# Mutating a minibinder against a phage tail fiber assembly protein

The target was a phage tail fiber assembly protein from Obesumbacterium proteus.

Target sequence: MEFFNITDARYTDTLKTAVGCMVSLGRADAELVPFTACMDDIEDYGRIFYQDLIAGKYGEIQSYIEPTLTSGEAESIKSNKLSEATIIISTLQDAIDLEMATDEEPAQLKAWKTYRVLLSRADTSHAPNIDWPPIPA

Starting binder: GRVVEYLKRLLWRRVEINLRRQYRPGQIRSVELRPAGRGRSVLEVVVSVEEGVSDERIEEIRRIAEAMIRAYGLENEVEAVVVKRRRR

Predicted complex (target, then binder):
Amino acid sequence: MEFFNITDARYTDTLKTAVGCMVSLGRADAELVPFTACMDDIEDYGRIFYQDLIAGKYGEIQSYIEPTLTSGEAESIKSNKLSEATIIISTLQDAIDLEMATDEEPAQLKAWKTYRVLLSRADTSHAPNIDWPPIPA
Amino acid sequence: GRVVEYLKRLLWRRVEINLRRQYRPGQIRSVELRPAGRGRSVLEVVVSVEEGVSDERIEEIRRIAEAMIRAYGLENEVEAVVVKRRRR
């Protein structure tokens, strides 16, 4: 894979683990597409490109701009967290119901139920400033 | 053959990485590669997005995925990109 016409390079996070840019892939006359080069990219060419970007081969990389989380996005995140918690609670409840629970699992069930209650009450209308409850240990 | 199957795996994983890194958590639900229809050998990339994702963003996601298919030289193996909202 070859990279051409690299522009608009910007970090994707404060820890600088990846760089997003616009590039032409494979041929210099290919259309520009967004590409994310990750430090731990799944492909060798992606990891190499990340290192070249960090080394300054293609110019300066702009600082991360934190995107503003919308209320719609926040509601989707909350829905996913609730679904995940429900699966965990159901499994713990099954273990108790089947008399297969470890000594720790009743307390874990209580912690996850508490988390789910707090999560259900999280106010997403004030995105991006949302107080998510901490995930149980 | 085997080369085509390898490229198909790279395509959908690369599309997923780019879309998830391009957009915030809570926008991209899944990225899948599947037959374009029953009994067809050509494939489609299916991107499932969350309910709150705008029509403008859906079109942008589709264009990015289509451009990546062209960049990997897979236009003949992948017929379409389908972007749809999460059911429910």
């Amino acid at each position: 894979m070859e990279f051409f016409n690299i522009t608009d390079a910007r970090y994707t996070d404060t820890l600088k683990t990846a760089v997003g840019c616009m590039v032409s892939l494979g041929r210099a006359d290919a259309e520009l597409v967004p590409f994310t080069a990750c430090m731990d990219d799944i492909e060798d060419y992606g990891r190499i490109f990340y290192q070249d970007l960090i080394a300054g081969k293609y110019g300066e990389i702009q600082s991360y701009i934190e995107p503003t989380l919308t209320s719609g996005e926040a509601e989707s995140i909350k829905s996913n967290k609730l679904s995940e918690a429900t699966i965990i609670i159901s499994t713990l409840q099954d273990a108790i119901d089947l008399e297969m629970a470890t000594d720790e699992e009743p307390a874990q069930l209580k912690a996850w139920k508490t988390y789910r209650v707090l999560l259900s009450r999280a106010d997403t209308s004030h995105a991006p400033n949302i107080d998510w409850p901490p995930i149980p240990a | 053959g085997r080369v085509v199957e390898y490229l198909k795996r790279l395509l959908w994983r690369r599309v997923e990485i780019n879309l998830r890194r391009q957009y915030r958590p809570g926008q991209i639900r899944s990225v899948e590669l599947r037959p374009a229809g029953r009994g067809r050998s050509v494939l489609e990339v299916v991107v499932s997005v969350e309910e709150g994702v705008s029509d403008e963003r859906i079109e942008e996601i589709r264009r990015i995925a289509e451009a990546m298919i062209r960049a990997y030289g897979l236009e003949n193996e992948v017929e379409a990109v389908v972007v749809k909202r999460r059911r429910r």

All structures and outcomes here are a model's predictions, plausible but untested by experiment.

## Round 1: isoleucine in place of Arg14, lysine in place of Arg24, glutamine in place of Gly52

Arg14, on the binder's first helix, lay against target Phe35 and formed a salt bridge with Asp41. Loop residue Arg24 followed target Pro67 through Leu69 and paired with Glu73, while Gly52 grazed target Ser76.

The combination was computed to be neutral, so the parent sequence stayed. In a shifted pose, Ile14 had no steady partner, Lys24 only brushed target Pro67, and Gln52 skimmed Glu73. The contacts did not explain why these losses were tolerated.

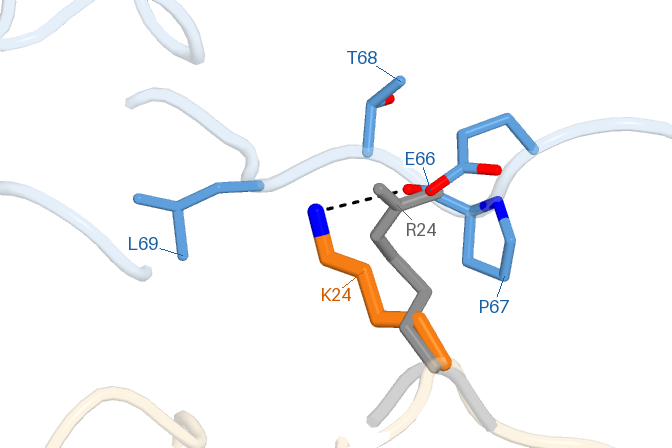
Lysine in place of Arg24 near target Pro67 and Leu69, with the old binder laid onto the new pose (old side chain gray, new orange, target blue). In every panel, a dashed line is a polar contact in that particular model; the text counts only contacts that most of the models share.

## Round 2: glutamine in place of Leu10, tyrosine in place of Asn18, methionine in place of Glu50, lysine in place of Arg70

On the first helix, Leu10 touched target Glu43, and Asn18 hydrogen-bonded to the target backbone at Pro34 and Thr36. Glu50 grazed target Ser76 and Asn80, and Arg70, on the second helix, paired with target Glu31.

These mutations were computed to be unfavorable and were dropped. The model could not place the variant reliably. Tyrosine may have been too long to reproduce asparagine's backbone bonds, though it was not tested alone.

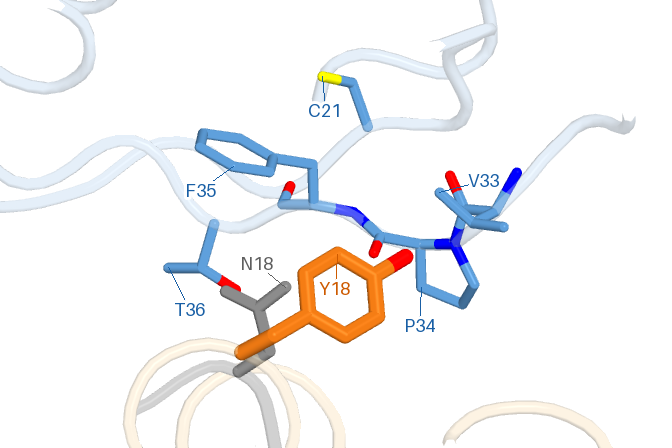
Tyrosine in place of Asn18, overlaid on the parent's pose near target Pro34 and Thr36.

## Round 3: tyrosine in place of Ala71

Ala71, on the binder's second helix, rested against target Leu25.

This single mutation was computed to be unfavorable and was discarded. No dependable pose emerged, suggesting that a space suited to a methyl group could not take an aromatic ring.

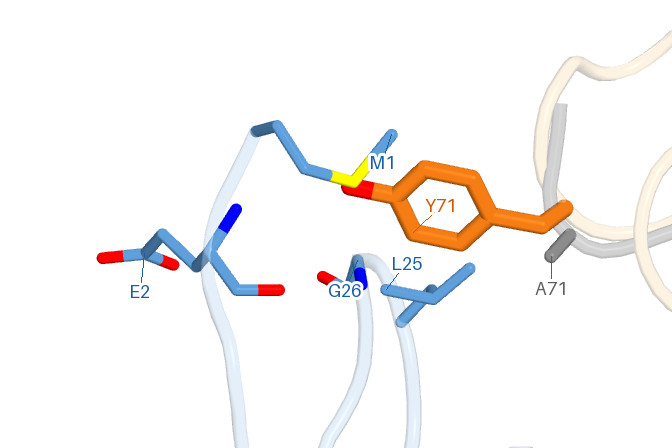
Tyrosine in place of Ala71, overlaid on the parent's pose near target Met1 and Leu25.

## Round 4: aspartate in place of Leu10, alanine in place of Arg24, phenylalanine in place of Ala71

Leu10 contacted target Glu43, Arg24 engaged the target's Pro67 loop and Glu73, and Ala71 met target Leu25.

The result was computed to be unfavorable, leaving the parent sequence in place. The pose was again uncertain. Another ring at position 71 fitted the crowding explanation, but trimming Arg24 could also have mattered.

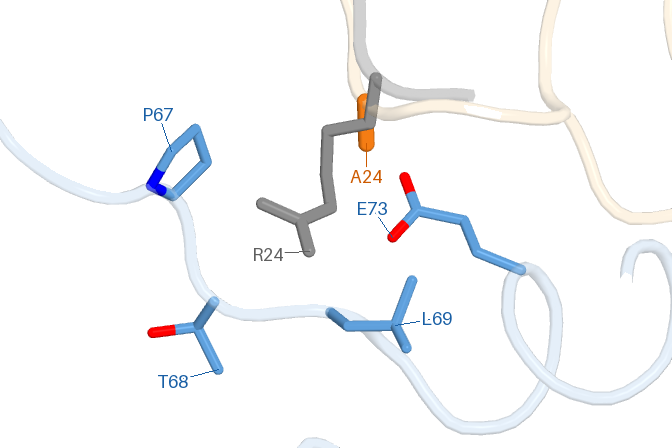
Alanine in place of Arg24, overlaid on the parent's pose near target Pro67 and Glu73.

## Round 5: lysine in place of Arg24, glutamate in place of Arg70, aspartate in place of Tyr72

Arg24 and Arg70 formed salt bridges with target Glu73 and Glu31, respectively. Tyr72, on the second helix, leaned against target Met1.

Computed to be unfavorable, this set was not kept, and it gave no trustworthy pose. Lys24 had been tolerated in round 1, so suspicion fell on the new acids, particularly Glu70, which could repel target Glu31.

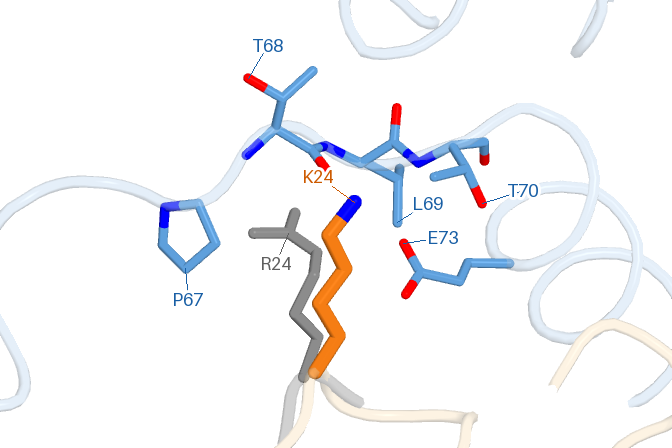
Lysine in place of Arg24, overlaid on the parent's pose near target Pro67 and Glu73.

## Round 6: lysine in place of Gln22, leucine in place of Glu51, leucine in place of Ala67

Gln22 touched target Pro34, loop residue Glu51 had no steady partner, and Ala67, on the second helix, sat against target Glu31 and Val33.

The trio was computed to be strongly favorable and became the parent sequence. Leu67 kept alanine's partners, plausibly burying more nonpolar surface. Lys22 brushed target Pro67, and Leu51 skimmed Ser76 and Asn80, while binder Ala71 and Tyr72 lost their contacts with target Leu25 and Met1. Both changes in charge may also have suited this acidic target.

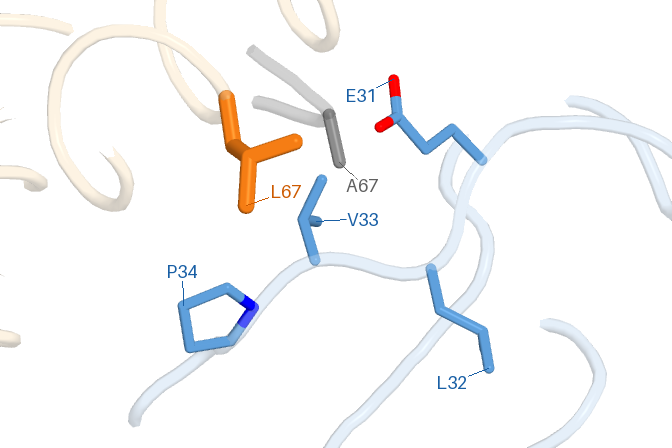
Leucine in place of Ala67 beside target Glu31 and Val33.

## Round 7: glutamine in place of Lys22, glutamate in place of Leu51, glutamate in place of Arg63, alanine in place of Leu67

This reversed round 6 and changed Arg63, which had no steady partner. Lys22 and Leu51 touched the target lightly, and Leu67 lay against target Glu31 and Val33.

The reversal was computed to be unfavorable and was rejected. Ala67 scarcely reached its partners, neither glutamate engaged the target, and binder Arg21 lost target Ala18. This supported the round 6 mutations as a group without singling one out.

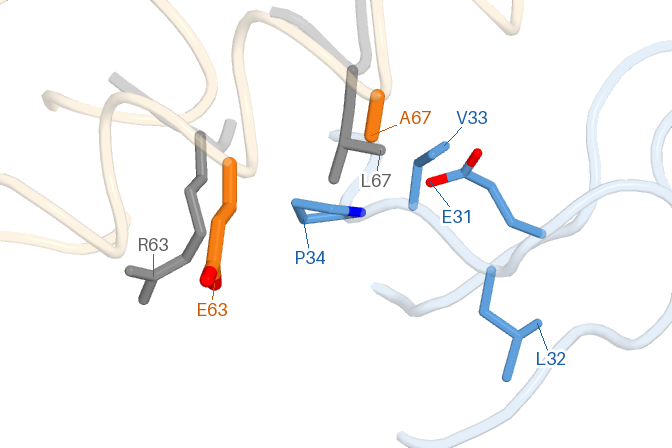
Alanine in place of Leu67 and glutamate in place of Arg63, with target Glu31 and Val33.

## Round 8: serine in place of Arg14, alanine in place of Asn18, valine in place of Arg57, glutamate in place of Arg70

Arg14 and Asn18 both hydrogen-bonded to target Thr36. Arg14, Arg57 and Arg70 paired with target Asp41, Glu73 and Glu31, respectively.

The outcome was computed to be strongly unfavorable, and the parent sequence stood. No reliable pose remained, probably because polar anchors had been removed from both helices at once.

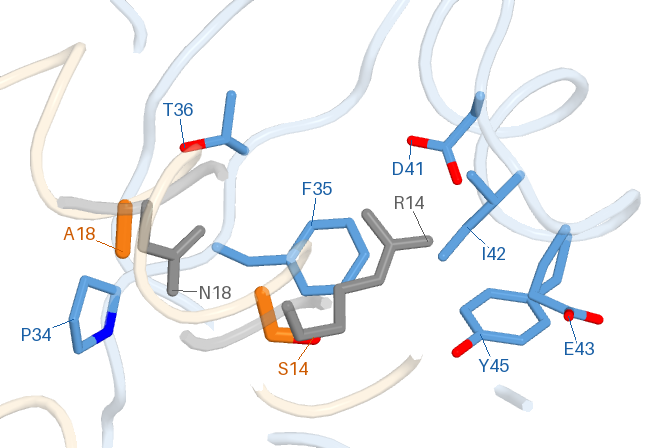
Serine in place of Arg14 and alanine in place of Asn18, overlaid on the parent's pose near target Thr36 and Asp41.

## Round 9: aspartate in place of Arg24, proline in place of Leu51, arginine in place of Leu67

Arg24 rested against target Pro67, Leu51 grazed target Ser76 and Asn80, and Leu67 covered target Glu31 and Val33.

These changes were computed to be unfavorable and went no further. Arg67 kept leucine's partners and hydrogen-bonded to the backbone of target Leu32, but Asp24 and Pro51 made no steady contact. The pose shifted, and binder Arg14 lost its bond to target Thr36. The new contacts apparently did not compensate.

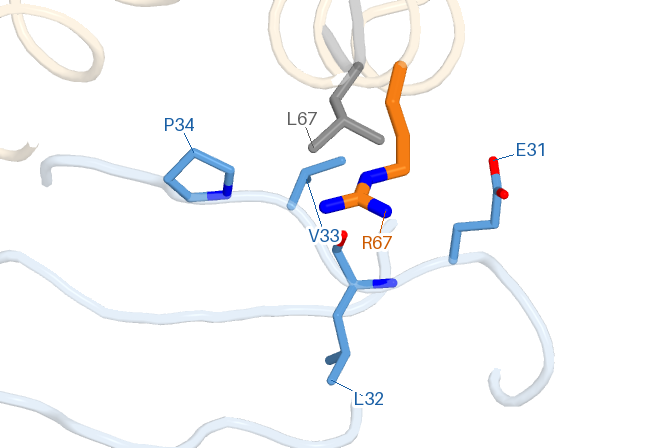
Arginine in place of Leu67 beside target Glu31, Leu32 and Val33.

## Round 10: methionine in place of Leu10, histidine in place of Arg14, arginine in place of Ile17, histidine in place of Gln27

Along the first helix, Leu10 met target Glu43, Arg14 engaged target Phe35, Thr36 and Asp41, and Ile17 lay against Thr36. Gln27 grazed target Glu73.

The set was computed to be strongly unfavorable and was abandoned. The model found no convincing pose. Histidine, shorter and mostly uncharged, was unlikely to preserve the salt bridge, and Arg17 may have crowded target Thr36.

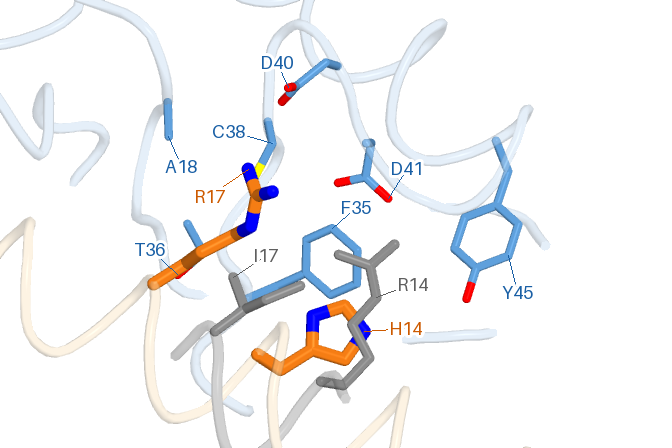
Histidine in place of Arg14 and arginine in place of Ile17, overlaid on the parent's pose near target Thr36 and Asp41.

## Round 11: alanine in place of Ser41

Ser41, on the binder's second strand, had no steady target contact.

This mutation was computed to be strongly favorable and was carried forward. Ala41 made no contact either, but binder Arg24, Val49 and Tyr72 gained packing against target Thr68, Asn80 and Leu25, respectively, while Tyr72 lost a hydrogen bond to target Tyr45. The effect seemed indirect, perhaps acting through the binder's fold.

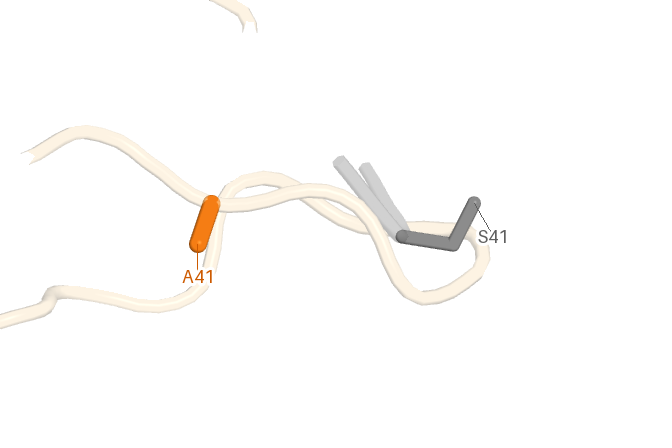
Alanine in place of Ser41, with the old binder laid onto the new pose and no target residue close enough to draw.

## Round 12: leucine in place of Arg13, alanine in place of Arg24, lysine in place of Leu67

Arg13 leaned on target Ile42, Arg24 spanned target Pro67 through Leu69 and paired with Glu73, and Leu67 contacted target Glu31 and Val33.

Together they were computed to be strongly unfavorable, so the parent sequence was retained. The pose could not be trusted. Disturbing several separate patches probably cost too much packing, though no single mutation could be blamed.

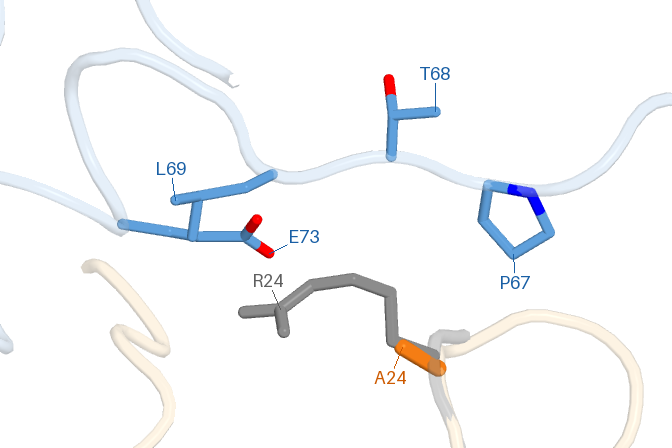
Alanine in place of Arg24, overlaid on the parent's pose near target Leu69 and Glu73.

## Round 13: glutamate in place of Tyr6, glutamate in place of Leu10, glutamate in place of Asp55, glutamine in place of Arg57

Tyr6 hydrogen-bonded to target Glu43, which Leu10 also touched. On the second helix, Asp55 had no steady partner and Arg57 grazed target Thr70 and Glu73.

This combination was computed to be favorable and became the parent sequence. Glu10 lay against target Glu43 and Tyr45 and hydrogen-bonded to the latter. Gln57 bonded to target Glu73, and the backbone of binder Val53 to target Ser76, while Glu6 and Glu55 stayed unengaged. The new hydrogen bonds may have outweighed repulsion between Glu10 and target Glu43.

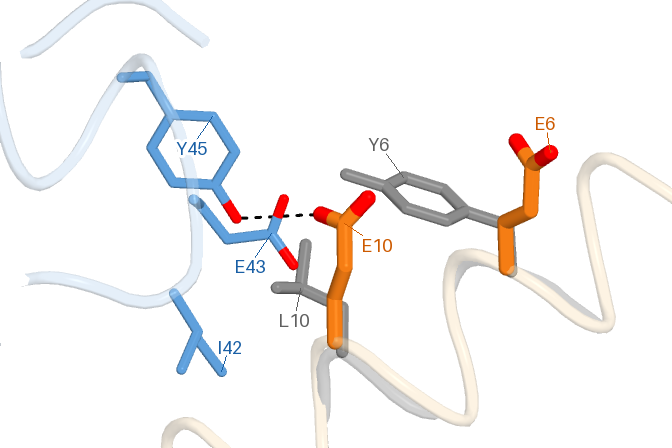
Glutamate in place of both Leu10 and Tyr6, with target Glu43 and Tyr45.

## Round 14: serine in place of Arg21

Arg21, on the first helix, hydrogen-bonded to target Thr12 and Thr17, paired with Asp13, and touched Ala18 and Thr36.

The swap was computed to be neutral and was not adopted. Ser21 still touched target Thr12 and Thr36 and hydrogen-bonded to Thr36, while binder Asn18 gave up one bond to that residue. Arginine's polar contacts may have added little because water competes for such groups.

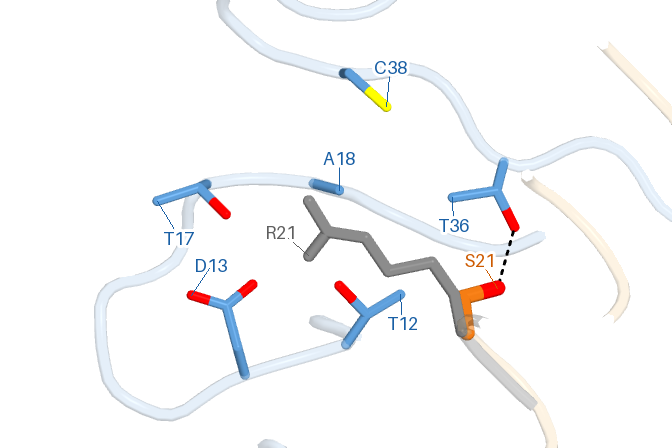
Serine in place of Arg21 near target Thr12, Asp13 and Thr36.

## Round 15: glutamine in place of Glu10, glutamate in place of Met68, lysine in place of Arg70

Glu10 bonded to target Tyr45. On the second helix, Met68 covered target Val33 and Arg70 paired with target Glu31.

The variant was computed to be strongly unfavorable and was set aside. It took a different pose, with Gln10 at target Phe35 and Thr36, and Glu68 and Lys70 disengaged. A charge facing the nonpolar target Val33 was one plausible cause.

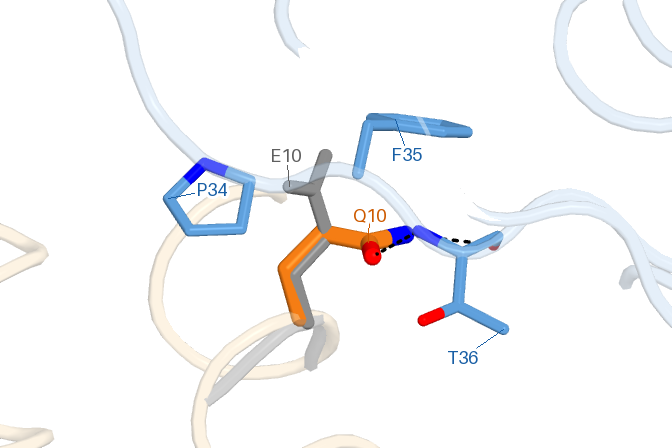
Glutamine in place of Glu10 near target Phe35 and Thr36, with the old binder laid onto the new pose.

## Round 16: tyrosine in place of Arg13, lysine in place of Arg14, alanine in place of Leu51, glutamate in place of Leu67

Arg13 touched target Ile42, and Arg14 engaged target Phe35, Thr36 and Asp41. Leu51 skimmed target Leu69 and Ile77, and Leu67 met target Glu31.

These mutations were computed to be strongly unfavorable and were not retained. No credible pose resulted. Glu67 could have repelled target Glu31, and lysine offered fewer hydrogen-bond donors than Arg14.

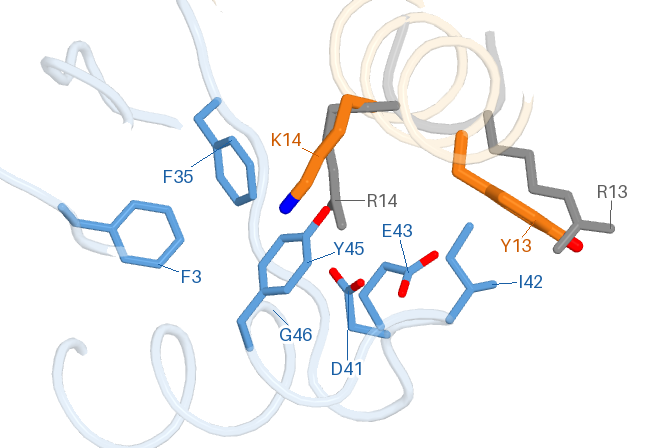
Lysine in place of Arg14 and tyrosine in place of Arg13, overlaid on the parent's pose near target Asp41 and Ile42.

## Round 17: histidine in place of Asn18, tyrosine in place of Arg21, threonine in place of Arg24

Asn18 bonded to the backbone of target Pro34 and Thr36, Arg21 reached target Thr12, Asp13 and Thr17, and Arg24 engaged the target's Pro67 loop and Glu73.

The change was computed to be unfavorable, and the parent sequence remained. His18 still bonded to target Thr36 but lacked the backbone bonds. Tyr21 offered only packing, extending to target Cys38, and Thr24 just brushed target Pro67. Because Arg21 had proved replaceable, the losses at positions 18 and 24 seemed likelier causes.

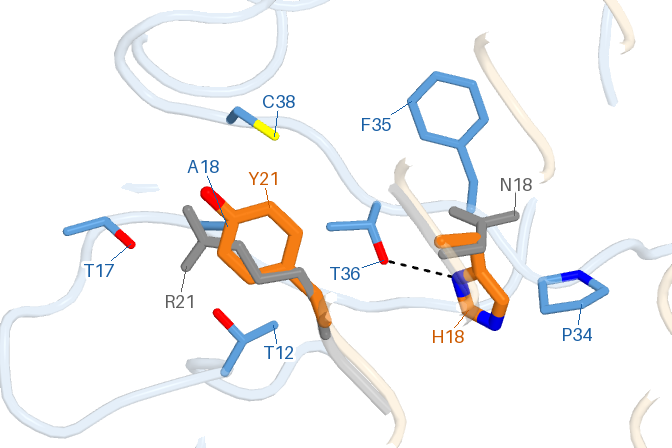
Tyrosine in place of Arg21 and histidine in place of Asn18 near target Ala18, Pro34 and Thr36.

## Round 18: glutamate in place of Gly52

Gly52, in a binder loop, grazed target Glu73, Ser76 and Ile77.

The mutation was computed to be unfavorable and was left out. Glu52 settled against target Ile77, but binder Arg24 and Gln27 lost their bonds to target Glu73. Since glutamine here had been tolerated within round 1, the negative charge near Glu73 was a likelier problem than size alone.

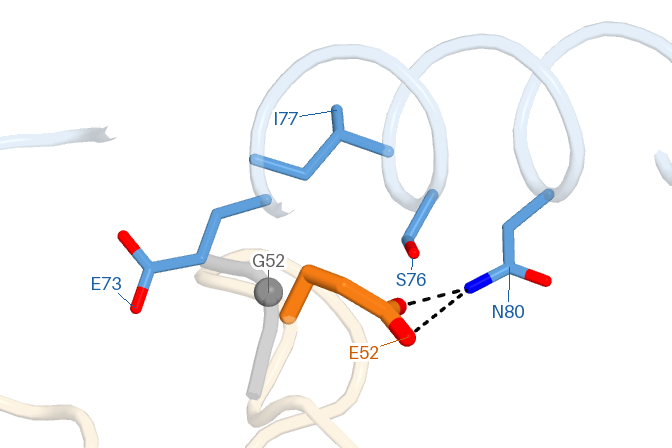
Glutamate in place of Gly52 beside target Glu73 and Ile77.

## What the predictions favor

The best design came from round 13 and carried the mutations of rounds 6, 11 and 13. It was computed to be far more favorable than the start, with a confidently modelled interface.

Final binder: GRVVEELKRELWRRVEINLRRKYRPGQIRSVELRPAGRGRAVLEVVVSVELGVSEEQIEEIRRIAELMIRAYGLENEVEAVVVKRRRR

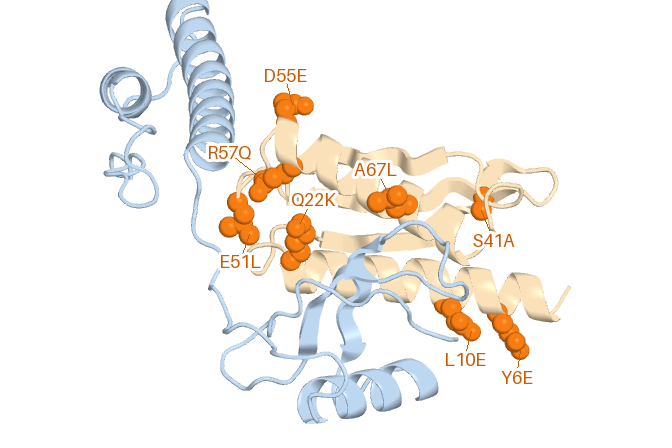
The final complex, with the target pale blue, the binder pale orange and the mutated side chains as orange spheres.

The predictions favor a first helix with a compact hydrogen-bonding residue, Asn18, at the backbone of target Pro34 and Thr36, supported by nonpolar Ile17 and by Arg14 reaching target Asp41. Arg14 was expendable in one shifted pose, and Arg21 could shrink to serine.

On the second helix, they favor nonpolar Ile64, Leu67 and Met68 against target Glu31 through Pro34, a small residue at position 71, and Arg70 opposite target Glu31. Target Glu73 suits hydrogen-bond donors such as binder Arg24, Gln27 and Gln57. Away from the interface, alanine is preferred to serine at binder position 41.

The predictions argue against aromatic rings at binder position 71, acids at 52, 67, 68 or 70, and removing several anchors together. Acids are not excluded everywhere, as binder Glu10 showed beside target Tyr45. The preferences at 41, 52 and 71 rest on single mutations, while most others are inferred from combinations.